The target is an F5/8 type C domain-containing protein from Dictyosteliales, or possibly one domain of it. Its site is a stretch of beta sheet with adjoining loops, which a 63-residue minibinder meets with its strands and its helix.

Target sequence: MSTIPAGSIPCLANALLNLRSSTDYNADHGVKNSILNFSNSKETGRFDGSESWSSSILDKNQFIVAGSDSIKTFIAISTQGRGDHDQWVTSYKLRYSLDNVNWVEYNNGQVYNANTDRNSIVTLNLNPPIKARSIAIHPQSYHNHISLRWELHALPYSSNPNPSVQMGEVSIGDRTLNSGTGNRNVTRHVSFSHQFATVPMVSIGCKKVDAHTDAGQMRWQGVAQNITPNGFDLLFTTWGDNNVYDLTFDYVAIAFQ

Starting binder: MKEIVLNLYFVDDGEDQSRTVTVTLKDDGFFSVEGKGLDKIKDERLREALQYFKNLAEQRLSQ

This is the structural model for those sequences.
């Protein structure tokens, strides 16, 4: 039994991983109930069924998968029994996947001791750590039923170096789109205050729209194009009968080395 | 239920790209993330930038 490493992130409690199971006993025993310390709430008067996930089949082929599109470094796993009945997993093994297609048995299929009661939390440090997009827990033995609450502890995003971030706004700056009809556009260049080390990803958001239309339909668009470490172009577009007095976007540019 | 829509722009394999990503905070307190073609972004640095934007959206929705 080990303690949770200081500064680790509890992935399930923070909704950082999507969950799926092999089987559920019924809809009231699903994986949404597998979060560590999940219980029915007196404050809400809510009775939502099982105080854990429970499988519908009792064999060694049952599992929960927790995963996402991102690679994380998992350094510990915590397990807990079912809160409202004497049911718990007594041992399990782990599989993990870097690509969500090919699965590897952790430590050559080593079986780890888990829980002996309803509510005690048992934590296993993962040596070596698991670097993966997804982890699957595979119960190997149980008391009364396969029922489980759990948590995956990962290194914080500080394992990702701090990004380079630049932000600002860009507007048309004149009345170029305030005349004519049909498809019309103008490009304005944004220069970053300093060069990124790599080509950034850019998010834009509309900050200001100042426009007129007799037809009553607002028709404007902004897209970022030609992104380099030094800047990008914002393409401002309108169409139909719209007259654009001004159009302004905020941007955030982020790059990792 | 609250959500943030991200319109993300980048260059991949020399071509301008965009993705629309919707981050939703559901009534049960869990996030969902939806977007077409996110799995086609293979560059690790672009995937890290995407994850960073998703994390910012989740932090904002938690306020």
């Amino acid at each position: 039994m080990s303690t949770i490493p200081a500064g680790s992130i509890p992935c399930l409690a923070n909704a950082l991983l999507n969950l799926r199971s092999s089987t559920d006993y019924n809809a009231d025993h699903g994986v949404k109930n597998s979060i560590l310390n999940f219980s029915n709430s007196k404050e809400t008067g809510r009775f939502d069924g099982s105080e854990s996930w429970s499988s519908s089949i009792l064999d060694k082929n049952q599992f929960i998968v927790a995963g996402s599109d991102s690679i994380k470094t998992f350094i510990a796993i915590s397990t807990q029994g079912r809160g409202d009945h004497d049911q718990w997993v007594t041992s399990y093994k782990l599989r993990y996947s870097l690509d969500n297609v090919n699965w590897v048995e952790y430590n050559n299929g080593q079986v780890y001791n888990a829980n002996t009661d309803r509510n005690s939390i048992v934590t296993l440090n993962l040596n070596p750590p698991i670097k993966a997009r997804s982890i699957a827990i595979h119960p190997q033995s149980y008391h009364n039923h396969i029922s489980l609450r759990w948590e995956l502890h990962a290194l914080p995003y500080s394992s990702n170096p701090n990004p380079s971030v630049q932000m600002g706004e860009v507007s048309i700056g004149d009345r170029t789109l305030n005349s004519g009809t049909g498809n019309r556009n103008v490009t304005r260049h944004v220069s970053f205050s300093h060069q990124f080390a790599t080509v950034p990803m850019v998010s834009i958001g509309c900050k200001k729209v100042d426009a007129h239309t007799d037809a009553g339909q607002m028709r404007w668009q902004g897209v970022a194009q030609n992104i380099t470490p030094n800047g990008f172009d914002l393409l401002f577009t309108t169409w139909g009968d719209n007259n654009v007095y001004d159009l302004t976007f905020d941007y955030v540019a982020i790059a990792f080395q | 239920m609250k959500e943030i829509v991200l319109n993300l722009y980048f260059v991949d394999d020399g071509e301008d790209q965009s993705r629309t990503v919707t981050v939703t905070l559901k009534d049960d307190g869990f996030f969902s993330v939806e977007g077409k073609g996110l799995d086609k972004i293979k560059d690790e640095r672009l995937r890290e930038a995407l994850q960073y934007f998703k994390n910012l959206a989740e932090q904002r929705l938690s306020q």

At the start, the binder's first strand pairs with the backbone of target Val202, while its helix lies across target Met201, Ile254 and Phe256. All structures and outcomes here are computed from predicted interfaces, and none is measured. Each round mutates the best design so far and is compared with it.

Problem 1. Binder Tyr9, in the first strand, makes the backbone hydrogen bond to target Val202 and rests against Ile204, Val223 and Ala224. In the helix, binder Glu48 and Ala49 touch target Phe256, with Ala49 also meeting target Met201. What does Y9L + E48I + A49T do?

Solution. Predicted binding is far weaker, and the binder cannot be placed reliably. Leucine may cover less of the sheet than tyrosine, and beta-branched isoleucine and threonine suit helices poorly, but these possible costs cannot be separated.

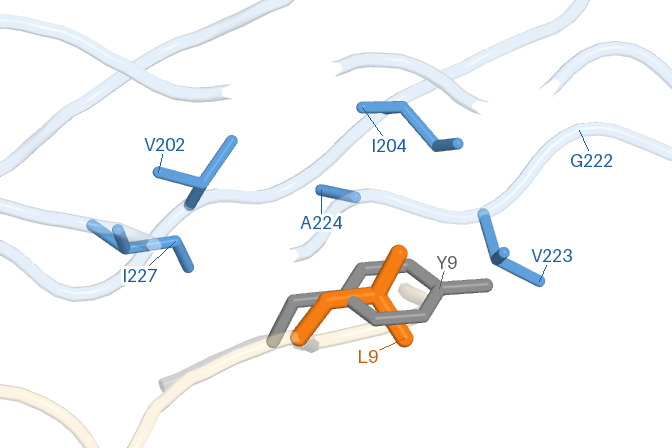
Y9L is overlaid on the earlier pose, with the old side chain gray, the new one orange and target residues, including Ile204, Val223 and Ala224, blue. These views use one predicted model apiece and draw its polar contacts as dashes; the text follows the consensus of the predictions, so the two can differ.

Problem 2. Binder Phe31, in the third strand, grazes target Asn14 and Ala15, while binder Ala49 sits against target Met201 and Phe256. How does F31N + A49K fare?

Solution. The calculation strongly disfavors it and yields no dependable pose. A long, charged lysine probably fits badly in alanine's hydrophobic niche, and losing the phenylalanine may also weaken the binder's fold.

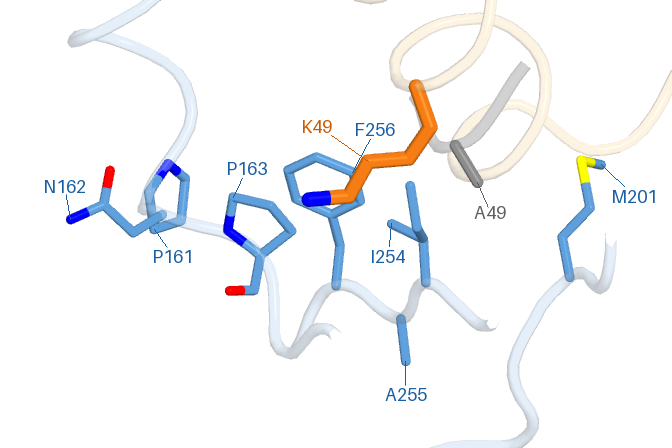
A49K is overlaid on the earlier pose near target Met201, Ile254 and Phe256.

Problem 3. Binder Val11, in the first strand, touches target Ile227. From the helix, binder Phe53 spans target Met201, Ser203, Val252 and Ile254. What follows from V11M + F53L?

Solution. The variant is predicted to bind worse. In a shifted pose, the methionine adds target Val199 and Asn226, but the leucine retains only Ile254. Losing the ring's broad coverage likely outweighs the gain.

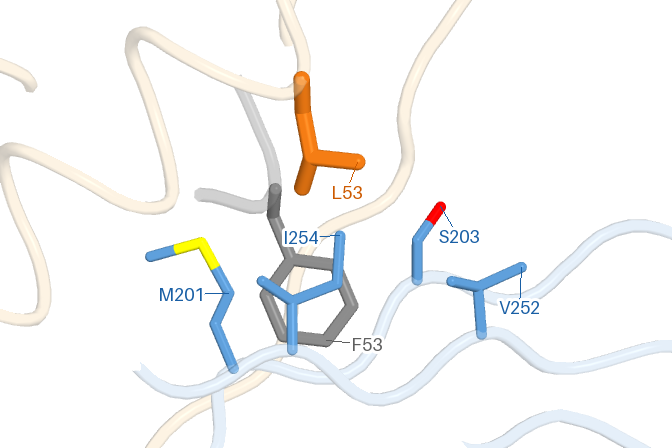
F53L is shown with target Met201, Ser203, Val252 and Ile254.

Problem 4. On the binder's helix, Glu48 lies against target Phe256 and Asn55 against target Tyr157. What is the effect of E48M + N55K?

Solution. The modelled interface deteriorates sharply. No trustworthy pose remains, so contacts cannot explain the result, though the helix's shift toward positive charge may contribute.

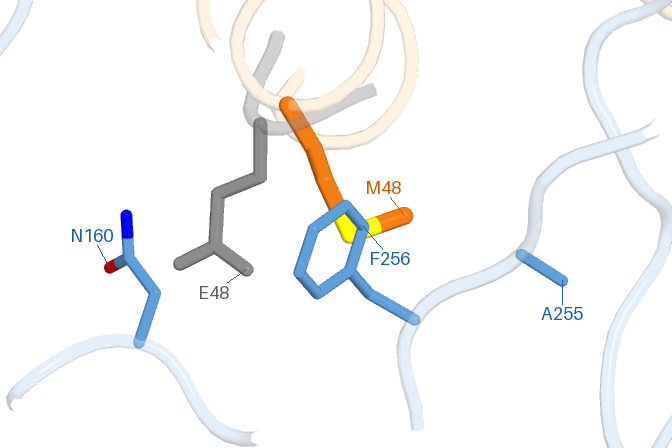
E48M is overlaid on the earlier pose beside target Asn160, Ala255 and Phe256.

Problem 5. Binder Ala49 touches target Met201 and Phe256, and its helix neighbor Gln51 touches target Tyr157. How does A49G + Q51R compare?

Solution. Predicted binding is much weaker. The glycine scarcely reaches target Phe256, and the arginine lies near the like charge of target Arg133. As the pose moves, binder Phe53 gains contact with Phe256, but binder Arg45 and Glu48 lose it, and binder Leu8 leaves target Ser203. Lost packing, a more flexible helix and charge repulsion are all plausible causes.

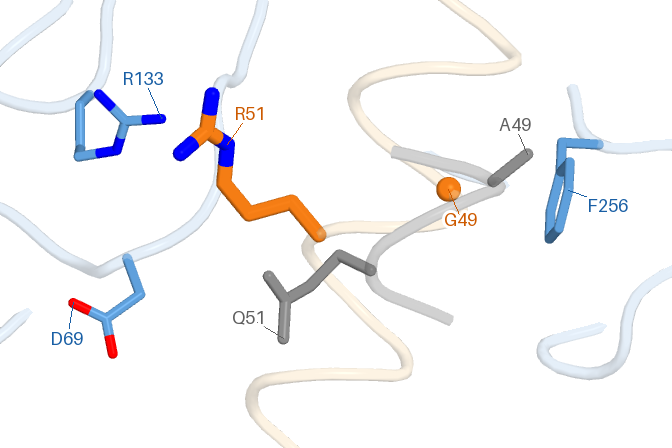
A49G + Q51R is shown with target Asp69, Arg133 and Phe256, the old binder overlaid on the new pose.

Problem 6. Binder Ser32, in the third strand, has no lasting contact with the target, while binder Glu48 meets target Phe256. What does S32K + E48F do?

Solution. The calculation favors it, and it replaces the start as the best design so far. The pose shifts, with the new phenylalanine against target Phe256 and the lysine finding no regular partner. Packing between the aromatic rings may help, although an indirect effect of the lysine is also possible.

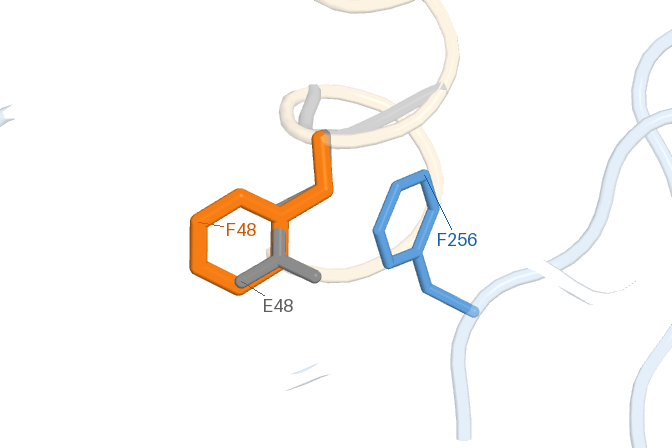
E48F is shown beside target Phe256, the old binder overlaid on the new pose.

Problem 7. Binder Asp16, in the second strand, touches target Gln225 and hydrogen bonds to the backbone of Asn226. Binder Phe48 now rests on target Phe256. What happens with D16E + F48E?

Solution. The modelled interface improves, and both mutations carry forward. In a shifted pose, binder Glu16 keeps the aspartate's contacts, the restored Glu48 still meets target Phe256, and binder Val11 leaves target Ile227. Glutamate's extra reach may suit the target loop around Asn226, though the contacts show no clear gain. An aromatic ring at binder position 48 is evidently dispensable.

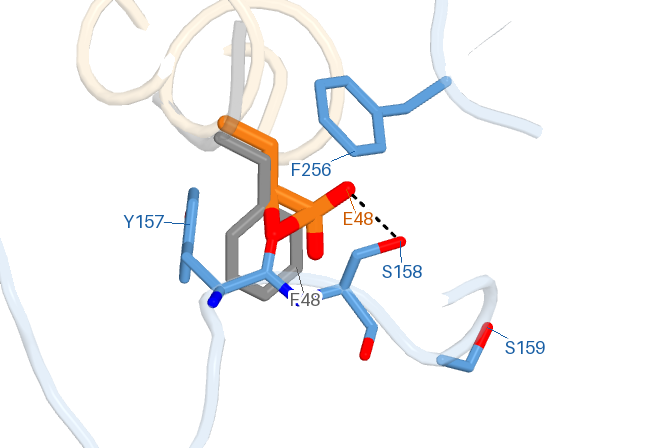
F48E is shown with target Tyr157, Ser158, Ser159 and Phe256, the old binder overlaid on the new pose.

Problem 8. In the binder's first strand, Leu8 contacts target Met201 and Ser203, and Val11 now contacts target Val199. How does L8Q + V11I fare?

Solution. It is predicted to bind far worse, and its placement is uncertain. Polar glutamine beside target Met201 seems the likelier cause, but the bulkier isoleucine cannot be ruled out.

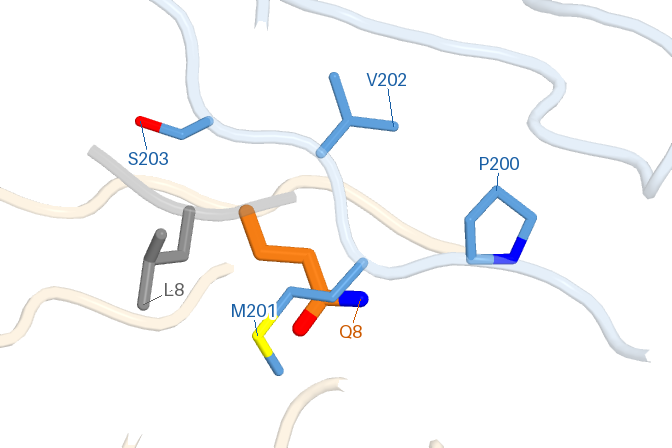
L8Q is overlaid on the earlier pose near target Met201 and Ser203.

Problem 9. Binder Asn7, in the first strand, pairs its backbone with target Ile204. Binder Phe30, in the third strand, and Gly35, in a loop, have no consistent target partners in this design. What follows from N7I + F30Q + G35N?

Solution. Predicted binding is weaker. The binder moves, and the isoleucine loses the backbone bond, only brushing target Val202 and Ser203. Binder Gln30 stays unengaged, while binder Asn35 and Leu38 reach target Ala13 and Asn14, respectively. These additions probably fail to offset the lost strand pairing, and replacing Phe30 may disturb the binder's fold.

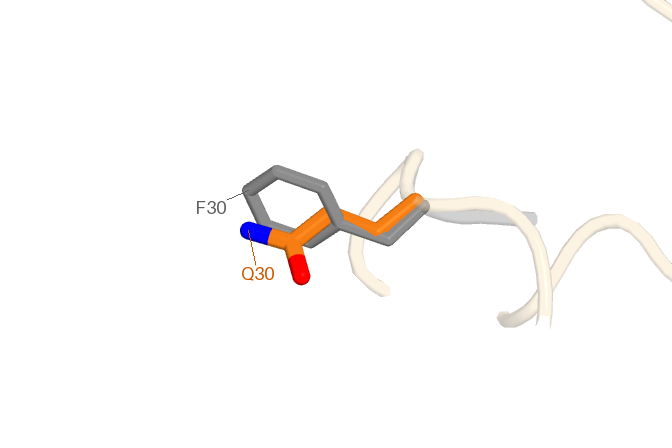
F30Q is shown with the old binder overlaid on the new pose and no target residue near enough to draw.

Problem 10. Binder Asn7 bonds to target Ile204. In the helix, binder Leu50 touches target Met201, and binder Phe53 covers target Met201, Ser203, Val252 and Ile254. What does N7Y + L50G + F53L do?

Solution. The modelled interface deteriorates greatly. In the altered pose, the tyrosine makes a backbone hydrogen bond to target Ser203 instead, the glycine hardly reaches Met201, and the new leucine keeps only Ile254. Thinning the helix's hydrophobic face likely compounds the disturbed strand pairing.

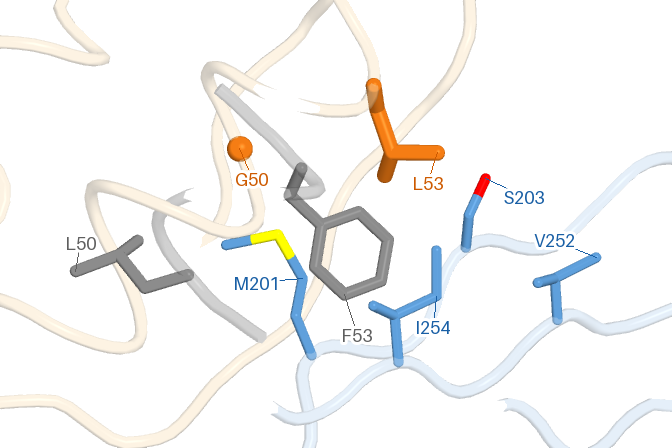
L50G + F53L is shown with target Met201, Ser203, Val252 and Ile254.

Problem 11. Along the binder's helix, Glu44 forms a salt bridge with target Lys131, Leu46 touches target Met201, and Gln59 has no stable target contact. How does E44P + L46N + Q59M compare?

Solution. Predicted binding is stronger, making this the best design so far. The asparagine still meets target Met201, but neither the proline nor the new methionine engages the target steadily. The salt bridge is gone, as is binder Leu50's contact with Met201, so the contacts do not explain the gain. Proline might steady the beginning of the helix, but no mutation can be credited alone.

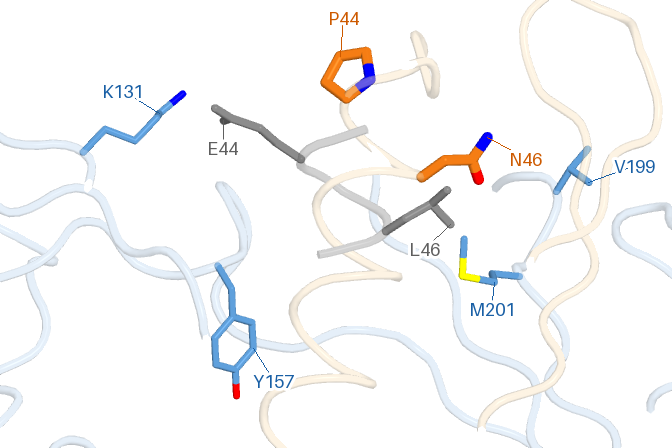
E44P + L46N is shown with target Lys131, Tyr157, Val199 and Met201.

Problem 12. In the first strand, binder Phe10 rests on target Met201 and binder Val11 on target Val199. What is the effect of F10E + V11Y?

Solution. The pair is heavily disfavored by the calculation, with no convincing placement. Glutamate probably puts a charge where hydrophobic packing is needed, and tyrosine may crowd the valine's space.

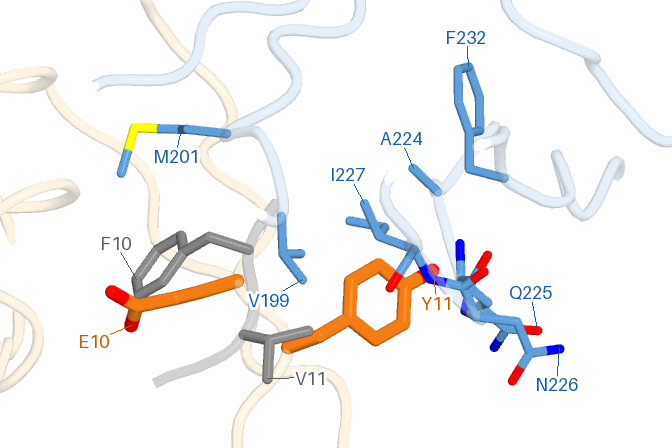
F10E + V11Y is overlaid on the earlier pose near target Val199, Met201 and Ile227.

Problem 13. Binder Gln51 now hydrogen bonds to the backbone of target Ile71. Farther along the helix, binder Glu58 skims target Asp69, Ser70 and Lys72. What happens with Q51A + E58M?

Solution. Predicted binding is about the same, and the mutations are not kept. The pose shifts, leaving the alanine lightly touching target Leu98 and the methionine against target Val104. Either the hydrogen bond matters little or the new packing may compensate for it.

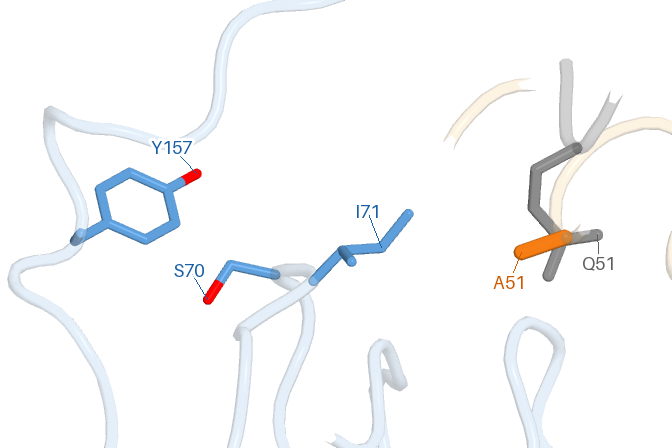
Q51A is shown with target Ser70, Ile71 and Tyr157.

Problem 14. Binder Arg45, in the helix, lies against target Thr198, Phe256 and Gln257 and hydrogen bonds to the Gln257 backbone. Binder Asn7 pairs with target Ile204, and binder Phe53 covers the patch around target Ile254. How does N7K + R45E + F53N fare?

Solution. This variant is predicted to bind much worse. The lysine preserves the backbone pairing despite a shifted pose, but the glutamate only grazes target Phe256, and the new asparagine makes faint contact with target Met201, Ser203 and Ile254. Weakening two helix anchors together is the likely cause.

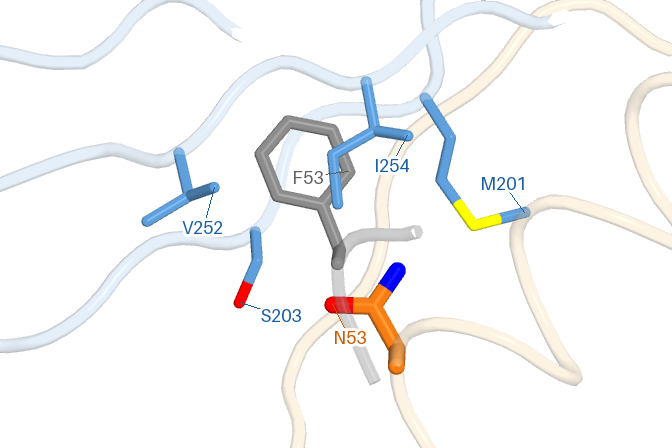
F53N is shown with target Met201, Ser203, Val252 and Ile254.

Problem 15. Binder Glu16 touches target Gln225 and now bonds to the backbones of Asn226 and Ile227, while binder Arg45 holds target Thr198, Phe256 and Gln257. What follows from E16G + R45V?

Solution. The calculation strongly disfavors it and settles on no reliable pose. Neither replacement can form side-chain hydrogen bonds, so the binder probably loses its hold on both target segments.

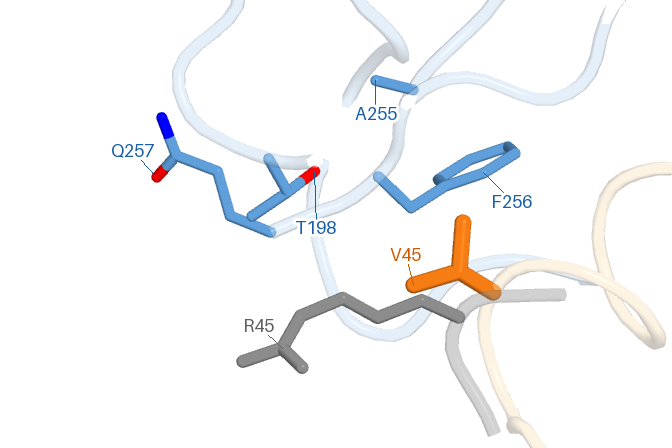
R45V is overlaid on the earlier pose near target Thr198, Phe256 and Gln257.

Problem 16. Binder Phe10 and Phe53 both touch target Met201, and the latter also meets target Ser203, Val252 and Ile254. What does F10M + F53Y do?

Solution. The modelled interface deteriorates. The new methionine still touches target Met201, and the tyrosine keeps the ring's contacts while adding hydrogen bonds to the backbones of target Met201 and Val252. Burying a hydroxyl may cost more than those bonds return, or methionine may pack less well than the ring it replaces.

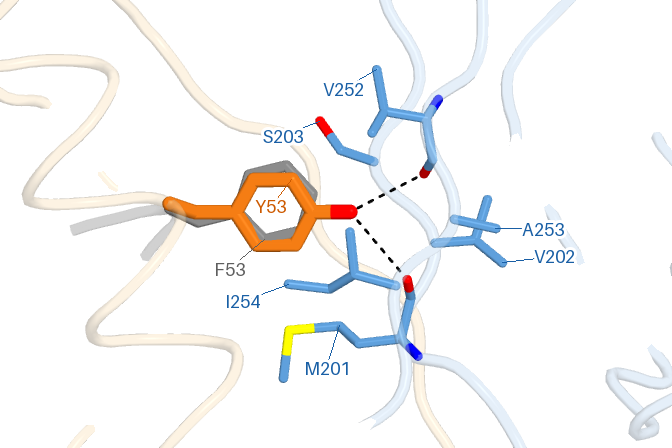
F53Y is shown with target Met201, Ser203, Val252 and Ile254.

The best design overall comes from round 11 and carries D16E + S32K + E44P + L46N + Q59M. It is predicted to bind far better than the start, with a confidently modelled interface.

Final binder: MKEIVLNLYFVDDGEEQSRTVTVTLKDDGFFKVEGKGLDKIKDPRNREALQYFKNLAEMRLSQ

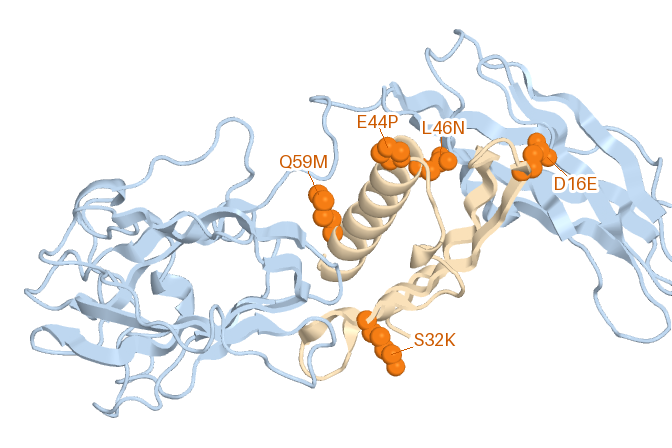
The whole final complex shows the target in pale blue and the binder in pale orange, with side chains that differ from the start as orange spheres.

The predictions favor a binder that joins the target's sheet and covers the hydrophobic surface around target Met201. Binder positions 7 and 9 pair their backbones with target Ile204 and Val202, supported by nonpolar or aromatic side chains at binder Leu8, Tyr9, Phe10 and Val11. On the binder's helix, the favored pattern is a small Ala49 against target Phe256 and a broad, nonpolar Phe53 over target Val252 and Ile254. Binder Tyr52 adds aromatic packing but is never varied.

Around this core, the predictions favor long polar side chains that reach the target's backbone: binder Glu16 to target Asn226 and Ile227, and binder Arg45 to target Gln257. Binder position 48 accepts glutamate or phenylalanine, position 46 accepts asparagine, and the salt bridge from position 44 appears unnecessary. The changes to avoid in the binder are polar or charged replacements at 8 and 10, glycine or larger residues at 49, smaller side chains at 53, and loss of the hydrogen bonds from 16 and 45. Because every round combines mutations, these preferences at single positions remain inferences.